The target is citrate lyase subunit beta from Gammaproteobacteria.

Target sequence: MINLHIHPALLFTPGNKPSLFQKAREVEASAIIIDLEDSVPKSEKQLARDNAVHYLSKKDSNTTANIIRINHLTSNEGLKDILAITTVKLQIDAVLYPKTESPNDIQQLNELLSQTYEDLAIIALIETANGTINIHNIVKNSPQKLQALMFGAADYANELNCDNSINALSSARSKIVEASATKNLACYDSPYFDFNNEDGLLKELNTVKAMGFNGKAAIHPKQISAIKSSFKPTQEEYEKAEKIVEIYNNSKGKACQYQGEMIDVPVYSKAKQIITIFNKLN

Starting binder sequence: SSDSEDNIELDVDLDAIRENFRYARRELGFDQKEMIDLFRATRKELGLGPKHLSNIASVLEVLIDVLEEN

Predicted starting complex, target first:
Amino acid sequence: MINLHIHPALLFTPGNKPSLFQKAREVEASAIIIDLEDSVPKSEKQLARDNAVHYLSKKDSNTTANIIRINHLTSNEGLKDILAITTVKLQIDAVLYPKTESPNDIQQLNELLSQTYEDLAIIALIETANGTINIHNIVKNSPQKLQALMFGAADYANELNCDNSINALSSARSKIVEASATKNLACYDSPYFDFNNEDGLLKELNTVKAMGFNGKAAIHPKQISAIKSSFKPTQEEYEKAEKIVEIYNNSKGKACQYQGEMIDVPVYSKAKQIITIFNKLN
Amino acid sequence: SSDSEDNIELDVDLDAIRENFRYARRELGFDQKEMIDLFRATRKELGLGPKHLSNIASVLEVLIDVLEEN
Repeated sequence: MINLHIHPALLFTPGNKPSLFQKAREVEASAIIIDLEDSVPKSEKQLARDNAVHYLSKKDSNTTANIIRINHLTSNEGLKDILAITTVKLQIDAVLYPKTESPNDIQQLNELLSQTYEDLAIIALIETANGTINIHNIVKNSPQKLQALMFGAADYANELNCDNSINALSSARSKIVEASATKNLACYDSPYFDFNNEDGLLKELNTVKAMGFNGKAAIHPKQISAIKSSFKPTQEEYEKAEKIVEIYNNSKGKACQYQGEMIDVPVYSKAKQIITIFNKLN
Repeated sequence: SSDSEDNIELDVDLDAIRENFRYARRELGFDQKEMIDLFRATRKELGLGPKHLSNIASVLEVLIDVLEEN
């Protein structure tokens, strides 16, 4: 099963525009998200399915993971997506499931996929008020194949009739991060839609990193470098983490500190995680 | 690549499955989530598993056809 904690930058790519699929590899996105859902008009969903199957049939080695966003299973388009990706085994690392509102949503999806795929991860897209209200139940009672949560800010704000600002949506973001932490799930923020505004993207990245997100979706290849850099531990953070681990290991369970701050089990565990992520990303 | 050689095709009565799905949809009023559960139960009753992907696909096609009917 893919480790989504080391895949911070996920590039949404419309499934009906296959000429863009290679761009995710060129900009070294952590994953491509081939979209069959909201970026694809209903009249082109079969074309998008065919394009996705063709691309995902290729057995090549590359570092960009393959994610597919399917349509919701309460729609026939979602069942056609399942048919397309389960008839033969494809090179898919994860499925992104839109409008997740219950553990049963994930259970049904998992059981439709499990005959073809043994180790396929599921990412739950939380983008409705019901999904946010039910989020702890979703994480607690979903199958182990649920490996990440993603926030869908645009759909969420539209349902609430509020704006898409960081302040207006801060409560939803905090709930999603909190829920993800209970099972050590990866946690992805929504895309920044003003893709010509790099300063705005950097501000949002700093905020959502501080909130506890592990990565972010992108809607344009130019956003990938900034997203990867924001979620990558700095050399300074890595060196601090190495020092914390060294001091803790040498303490042999006695009280210890670094720079006036106590090193306890949570601080030690976080430092070890930082070292692991740094070494995987560098 | 010979992954298709692992696929076993059983003889399943797709017409009977279609009529059962129609009955559940039209007469019992199953919504789409309940119809998906019926598909899963049908797959299990027929003994369809990882070696029967073509049978599973055929039954899923029947489900989609029934759901697209008026």

All structures and binding effects described here are computed predictions, not laboratory measurements.

## Variant 1: D37E and L63M

Mutating the binder with D37E and L63M leaves predicted affinity about the same. In helix 2, the longer Glu37 keeps the hydrogen bond that Asp37 makes to target Gln108. In helix 3, Met63 only grazes target Leu79, which Leu63 rests against. The starting design remains the parent sequence.

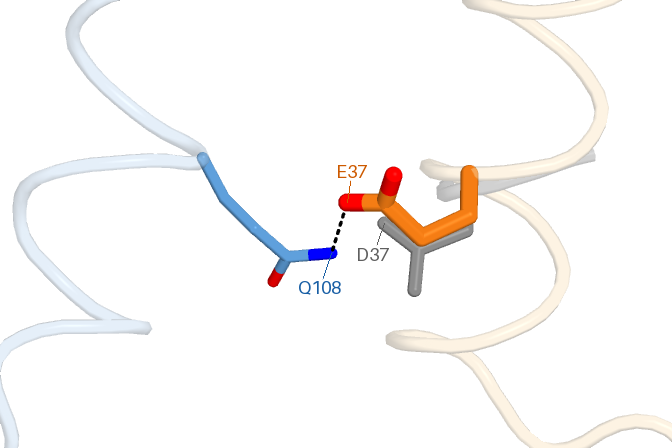
D37E near target Gln108, with the old side chain gray, the new one orange and target residues blue. These views use one predicted model apiece and draw its polar contacts as dashes; only those that persist from model to model count as bonds in the text.

## Variant 2: R43H and E68K

The R43H and E68K variant is a far poorer predicted binder and is dropped. It yields no reliable pose, so only the old contacts offer clues. Binder Arg43 hydrogen-bonds to the backbone of target Glu111, which histidine may be too short to reach. Binder Glu68 forms a salt bridge with target Lys80, which lysine would probably repel.

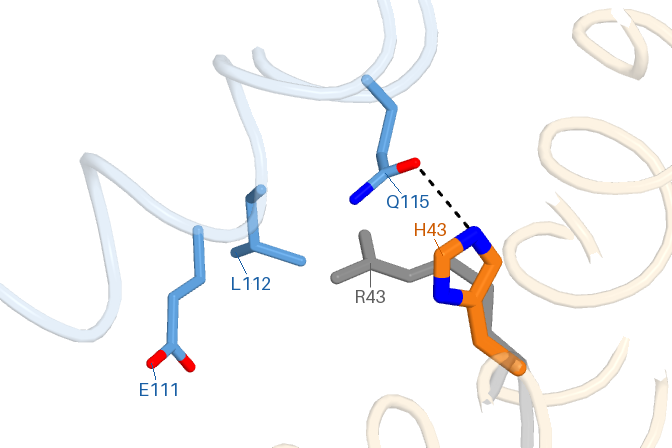
R43H with target Glu111, Leu112 and Gln115.

## Variant 3: R43L and I56Y

With R43L and I56Y, predicted binding is essentially unchanged. Binder Leu43 gives up the hydrogen bond to target Glu111. Tyr56, in helix 3, retains isoleucine's contact with target Gln115, reaches Thr86 and hydrogen-bonds to the Leu112 backbone. Gain and loss may cancel, and neither mutation is kept.

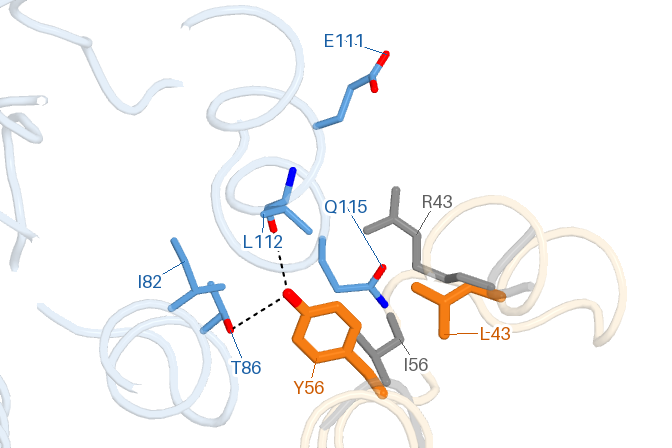
I56Y and R43L with target Ile82, Thr86, Glu111, Leu112 and Gln115.

## Variant 4: E68M

E68M is strongly disfavored by the calculation and is discarded. Binder Met68 lies against target Asn76 and Lys80 but cannot form a salt bridge, and binder Gln32 loses hydrogen bonds to the backbone of target Thr74 and Ser75. This lone mutation suggests that nonpolar contact cannot replace the charge pair.

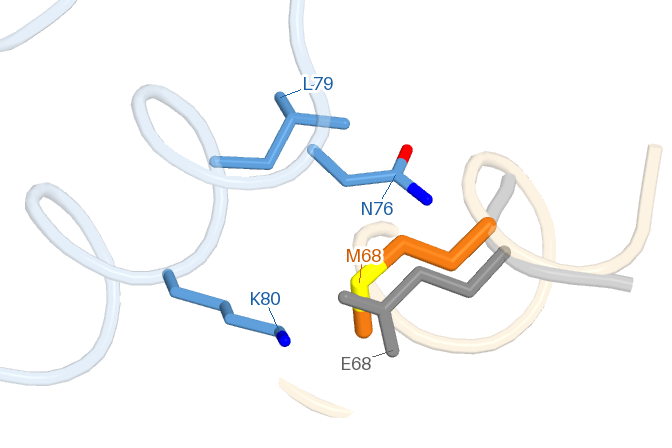
E68M with target Asn76, Leu79 and Lys80, the old binder laid onto the new pose.

## Variant 5: R40Y and G49L

Combining R40Y with G49L gives much lower predicted affinity, so the parent sequence stands. Binder Tyr40 still touches target Glu111 but lacks arginine's salt bridge, while Leu49 finds no lasting target contact. Binder Ile36, Arg43 and Leu53 also lose contacts. The bulky ring could be responsible, as could the loss of a flexible loop glycine.

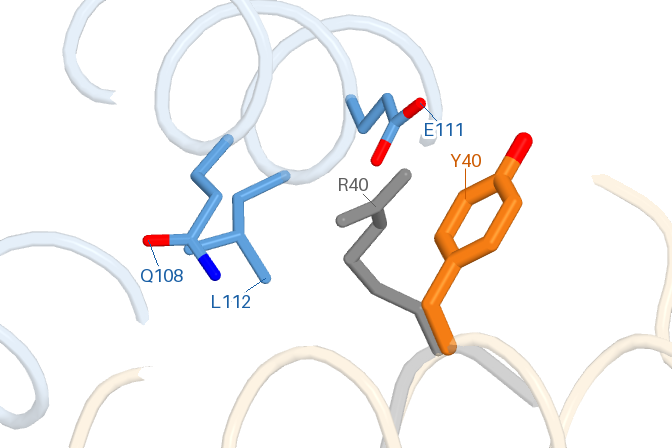
R40Y with target Gln108, Glu111 and Leu112.

## Variant 6: I36L and E61D

The binder carrying I36L and E61D is predicted to bind far worse and is set aside. No dependable pose emerges. In the parent sequence, Ile36 nestles among target Leu73, Leu79 and Leu112, and Glu61 leans on target Leu83. Altered branching at 36 or shorter reach at 61 may spoil the fit, conservative though both mutations look.

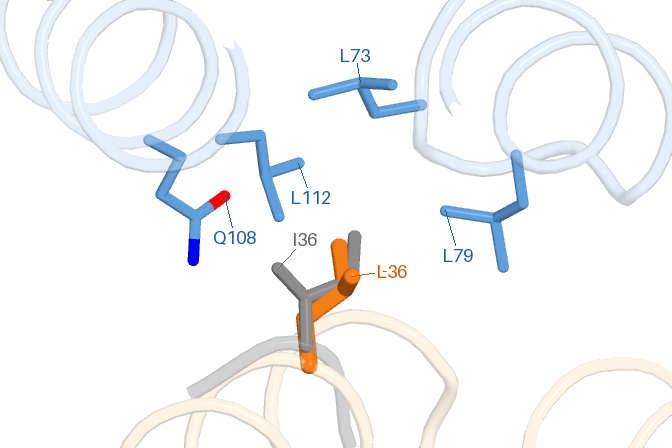
I36L with target Leu73, Leu79, Gln108 and Leu112.

## Variant 7: L53Q

Predicted affinity is much lower with L53Q, which is not retained. Binder Leu53, in helix 3, sits against target Gln115 and Thr116, whereas Gln53 merely brushes these and nearby residues. Binder Lys33 also loses its contacts with target Thr74 and Asp105. A nonpolar side chain at 53 appears to help seat the whole binder.

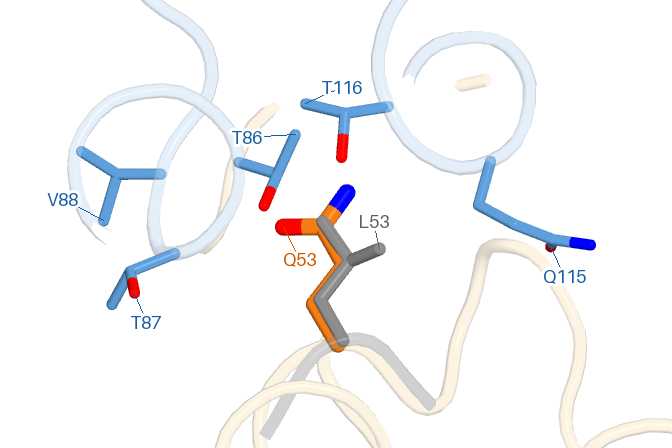
L53Q with target Thr86, Thr87, Val88, Gln115 and Thr116.

## Variant 8: R25K and K33S

R25K together with K33S is favored by the calculation, and this variant becomes the parent sequence. Binder position 25, in helix 1, has no persistent target contact either way. In helix 2, Ser33 gives up lysine's contact with target Thr74 and salt bridge to Asp105, but adds a hydrogen bond to Gln108 alongside the existing backbone one. That short polar link may outweigh an exposed salt bridge, although R25K could contribute indirectly.

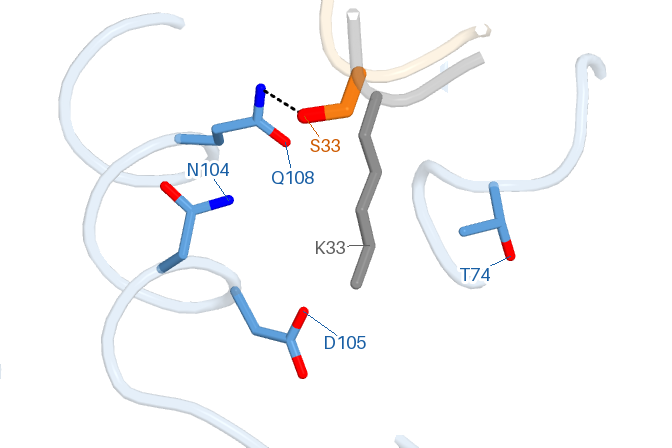
K33S with target Thr74, Asn104, Asp105 and Gln108.

## Variant 9: E61D and E68S

Adding E61D and E68S makes a much poorer predicted binder, and both are dropped. Binder Asp61 still meets target Leu83. Ser68 hydrogen-bonds to target Asn76 but forfeits the salt bridge with Lys80. That loss echoes E68M, though E61D may share the blame, having appeared in another strongly disfavored pair.

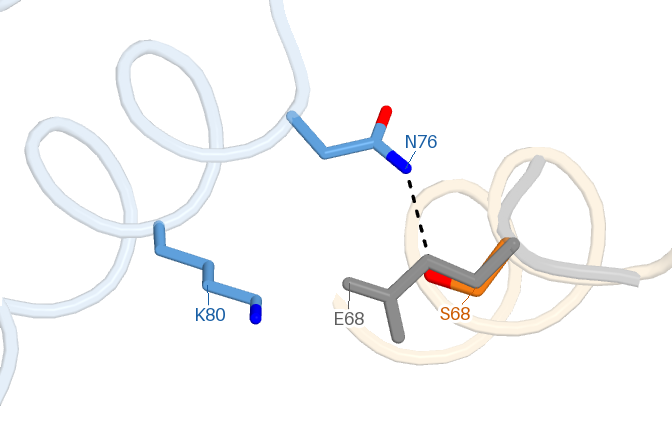
E68S with target Asn76 and Lys80.

## Variant 10: S4E and L63E

The calculation strongly disfavors S4E with L63E, so the parent sequence is unchanged. The variant has no trustworthy pose. Binder Ser4 lies in a loop without regular target contact, and Leu63 now only skims target Leu79. A charge beside that leucine may be costly where methionine was tolerated, but this pair cannot establish it.

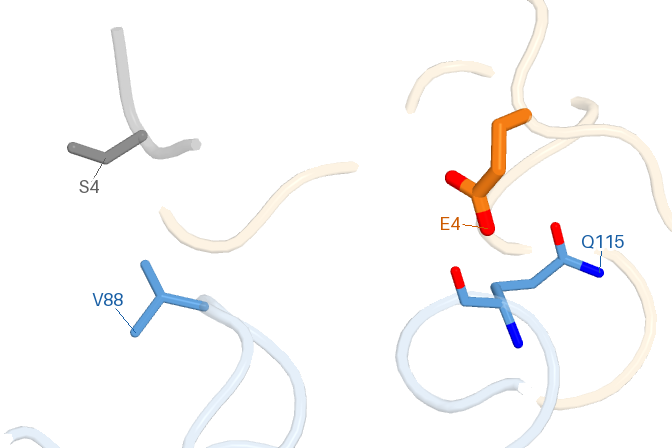
S4E with target Val88 and Gln115, the variant laid onto the earlier design's pose.

## Variant 11: N20R and D37N

With N20R and D37N, predicted affinity is higher, and both are carried forward. Binder position 20, in helix 1, makes no sustained target contact, and Asn37 hydrogen-bonds to target Gln108 as aspartate does. The contacts therefore do not explain the gain. Both mutations make the binder less negative, which might suit the nearby acidic target residues Asp105 and Glu111.

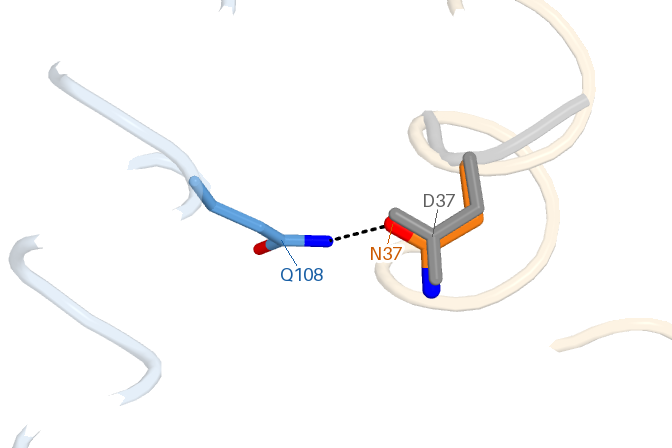
D37N with target Gln108.

## Variant 12: R40L

The R40L variant is predicted to bind better and becomes the parent sequence. By this stage, binder Arg40 touches target Glu111 without its original salt bridge. Leu40 preserves that contact and also reaches target Leu112, probably extending the hydrophobic patch formed by binder Ile36 and Phe39. Tyr40 made no such contact with Leu112, so shape may matter too.

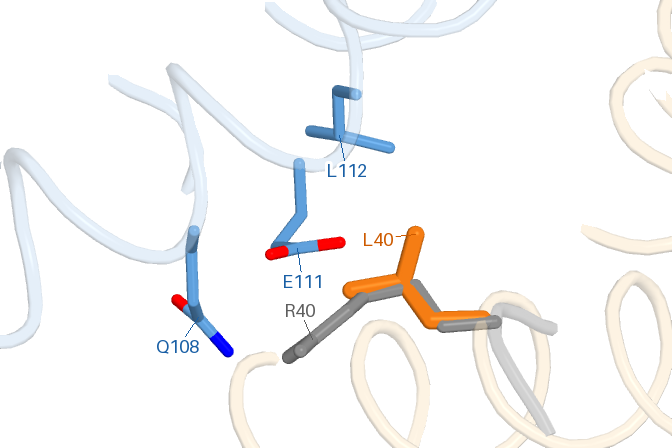
R40L with target Gln108, Glu111 and Leu112.

## Variant 13: R43Y and L67Y

Introducing R43Y and L67Y lowers predicted affinity, and neither is kept. Binder Tyr43 stays against target Gln115 but loses the hydrogen bond to the Glu111 backbone. Tyr67, in helix 3, presses on target Asn76, while binder Gln32 loses its hydrogen bond to that residue. New contacts elsewhere, including a salt bridge from binder Lys44 to target Glu111, apparently fail to compensate.

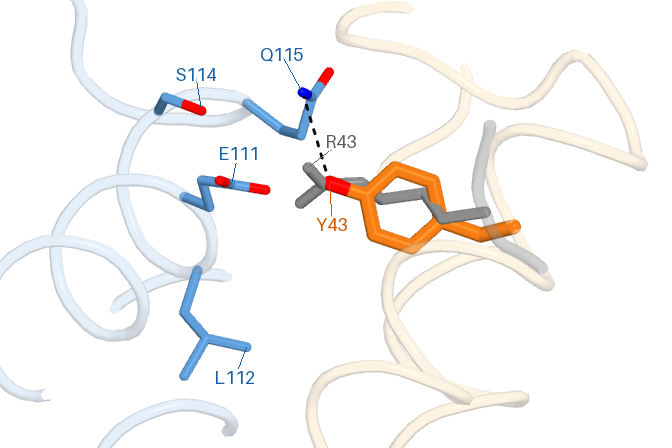
R43Y with target Glu111, Leu112, Ser114 and Gln115.

## Variant 14: S33D and L48M

S33D paired with L48M is a poorer predicted binder and is not adopted. Binder Asp33 keeps the hydrogen bonds to target Gln108 and adds one to Asn104, while loop position 48 still only grazes target Gln115. These contacts do not account for the decline, though repulsion between Asp33 and target Asp105 is plausible.

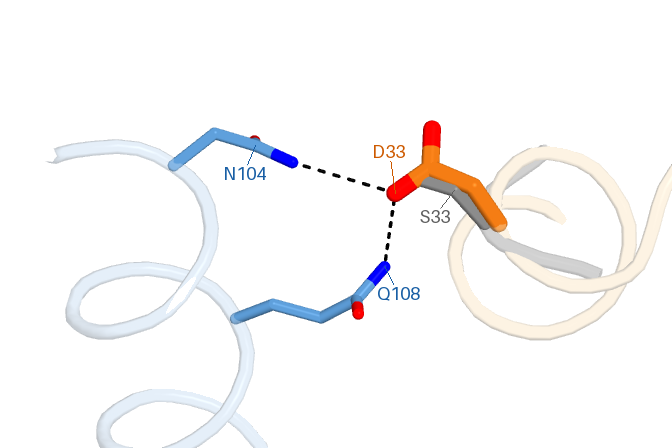
S33D with target Asn104 and Gln108.

## What the predictions favor

The best design is variant 12, which carries N20R, R25K, K33S, D37N and R40L and is a far better predicted binder than the starting design.

Final binder sequence: SSDSEDNIELDVDLDAIRERFRYAKRELGFDQSEMINLFLATRKELGLGPKHLSNIASVLEVLIDVLEEN

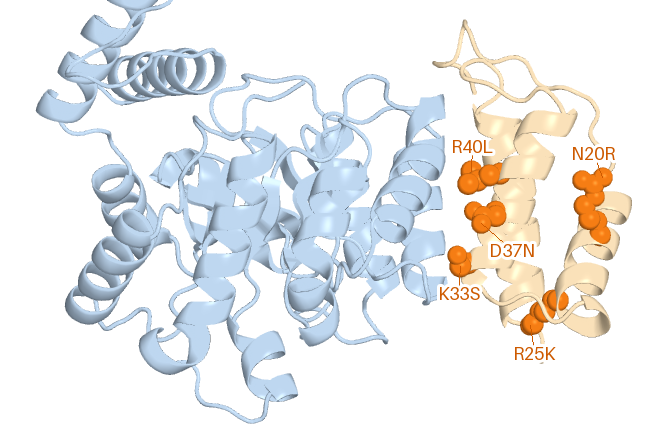
The final complex, with the target pale blue, the binder pale orange and side chains that differ from the start as orange spheres.

The predictions favor a nonpolar center built from binder helices 2 and 3. Binder Ile36, Phe39 and Leu40 gather around target Leu112, while Leu60 and Ile64 cover target Leu79, Ile82 and Leu83. Binder Leu53 and Ile56 extend this surface toward target Gln115.

Around that center, the favored side chains are polar. Binder Gln32 hydrogen-bonds to the backbone of target Leu73 and Ser75, and the small, neutral Ser33 and Asn37 engage target Gln108. Binder Arg43 reaches the backbone of target Glu111, though leucine is tolerated there alongside Tyr56. Binder Glu68 supplies a negative charge for target Lys80.

The clearest changes to avoid in the binder are removing the acid at 68 and putting polar glutamine at 53. Acids at 33 or 63, tyrosine at 40 or 43, leucine at 36 and aspartate at 61 also warrant caution, but each was disfavored only in combination with another mutation.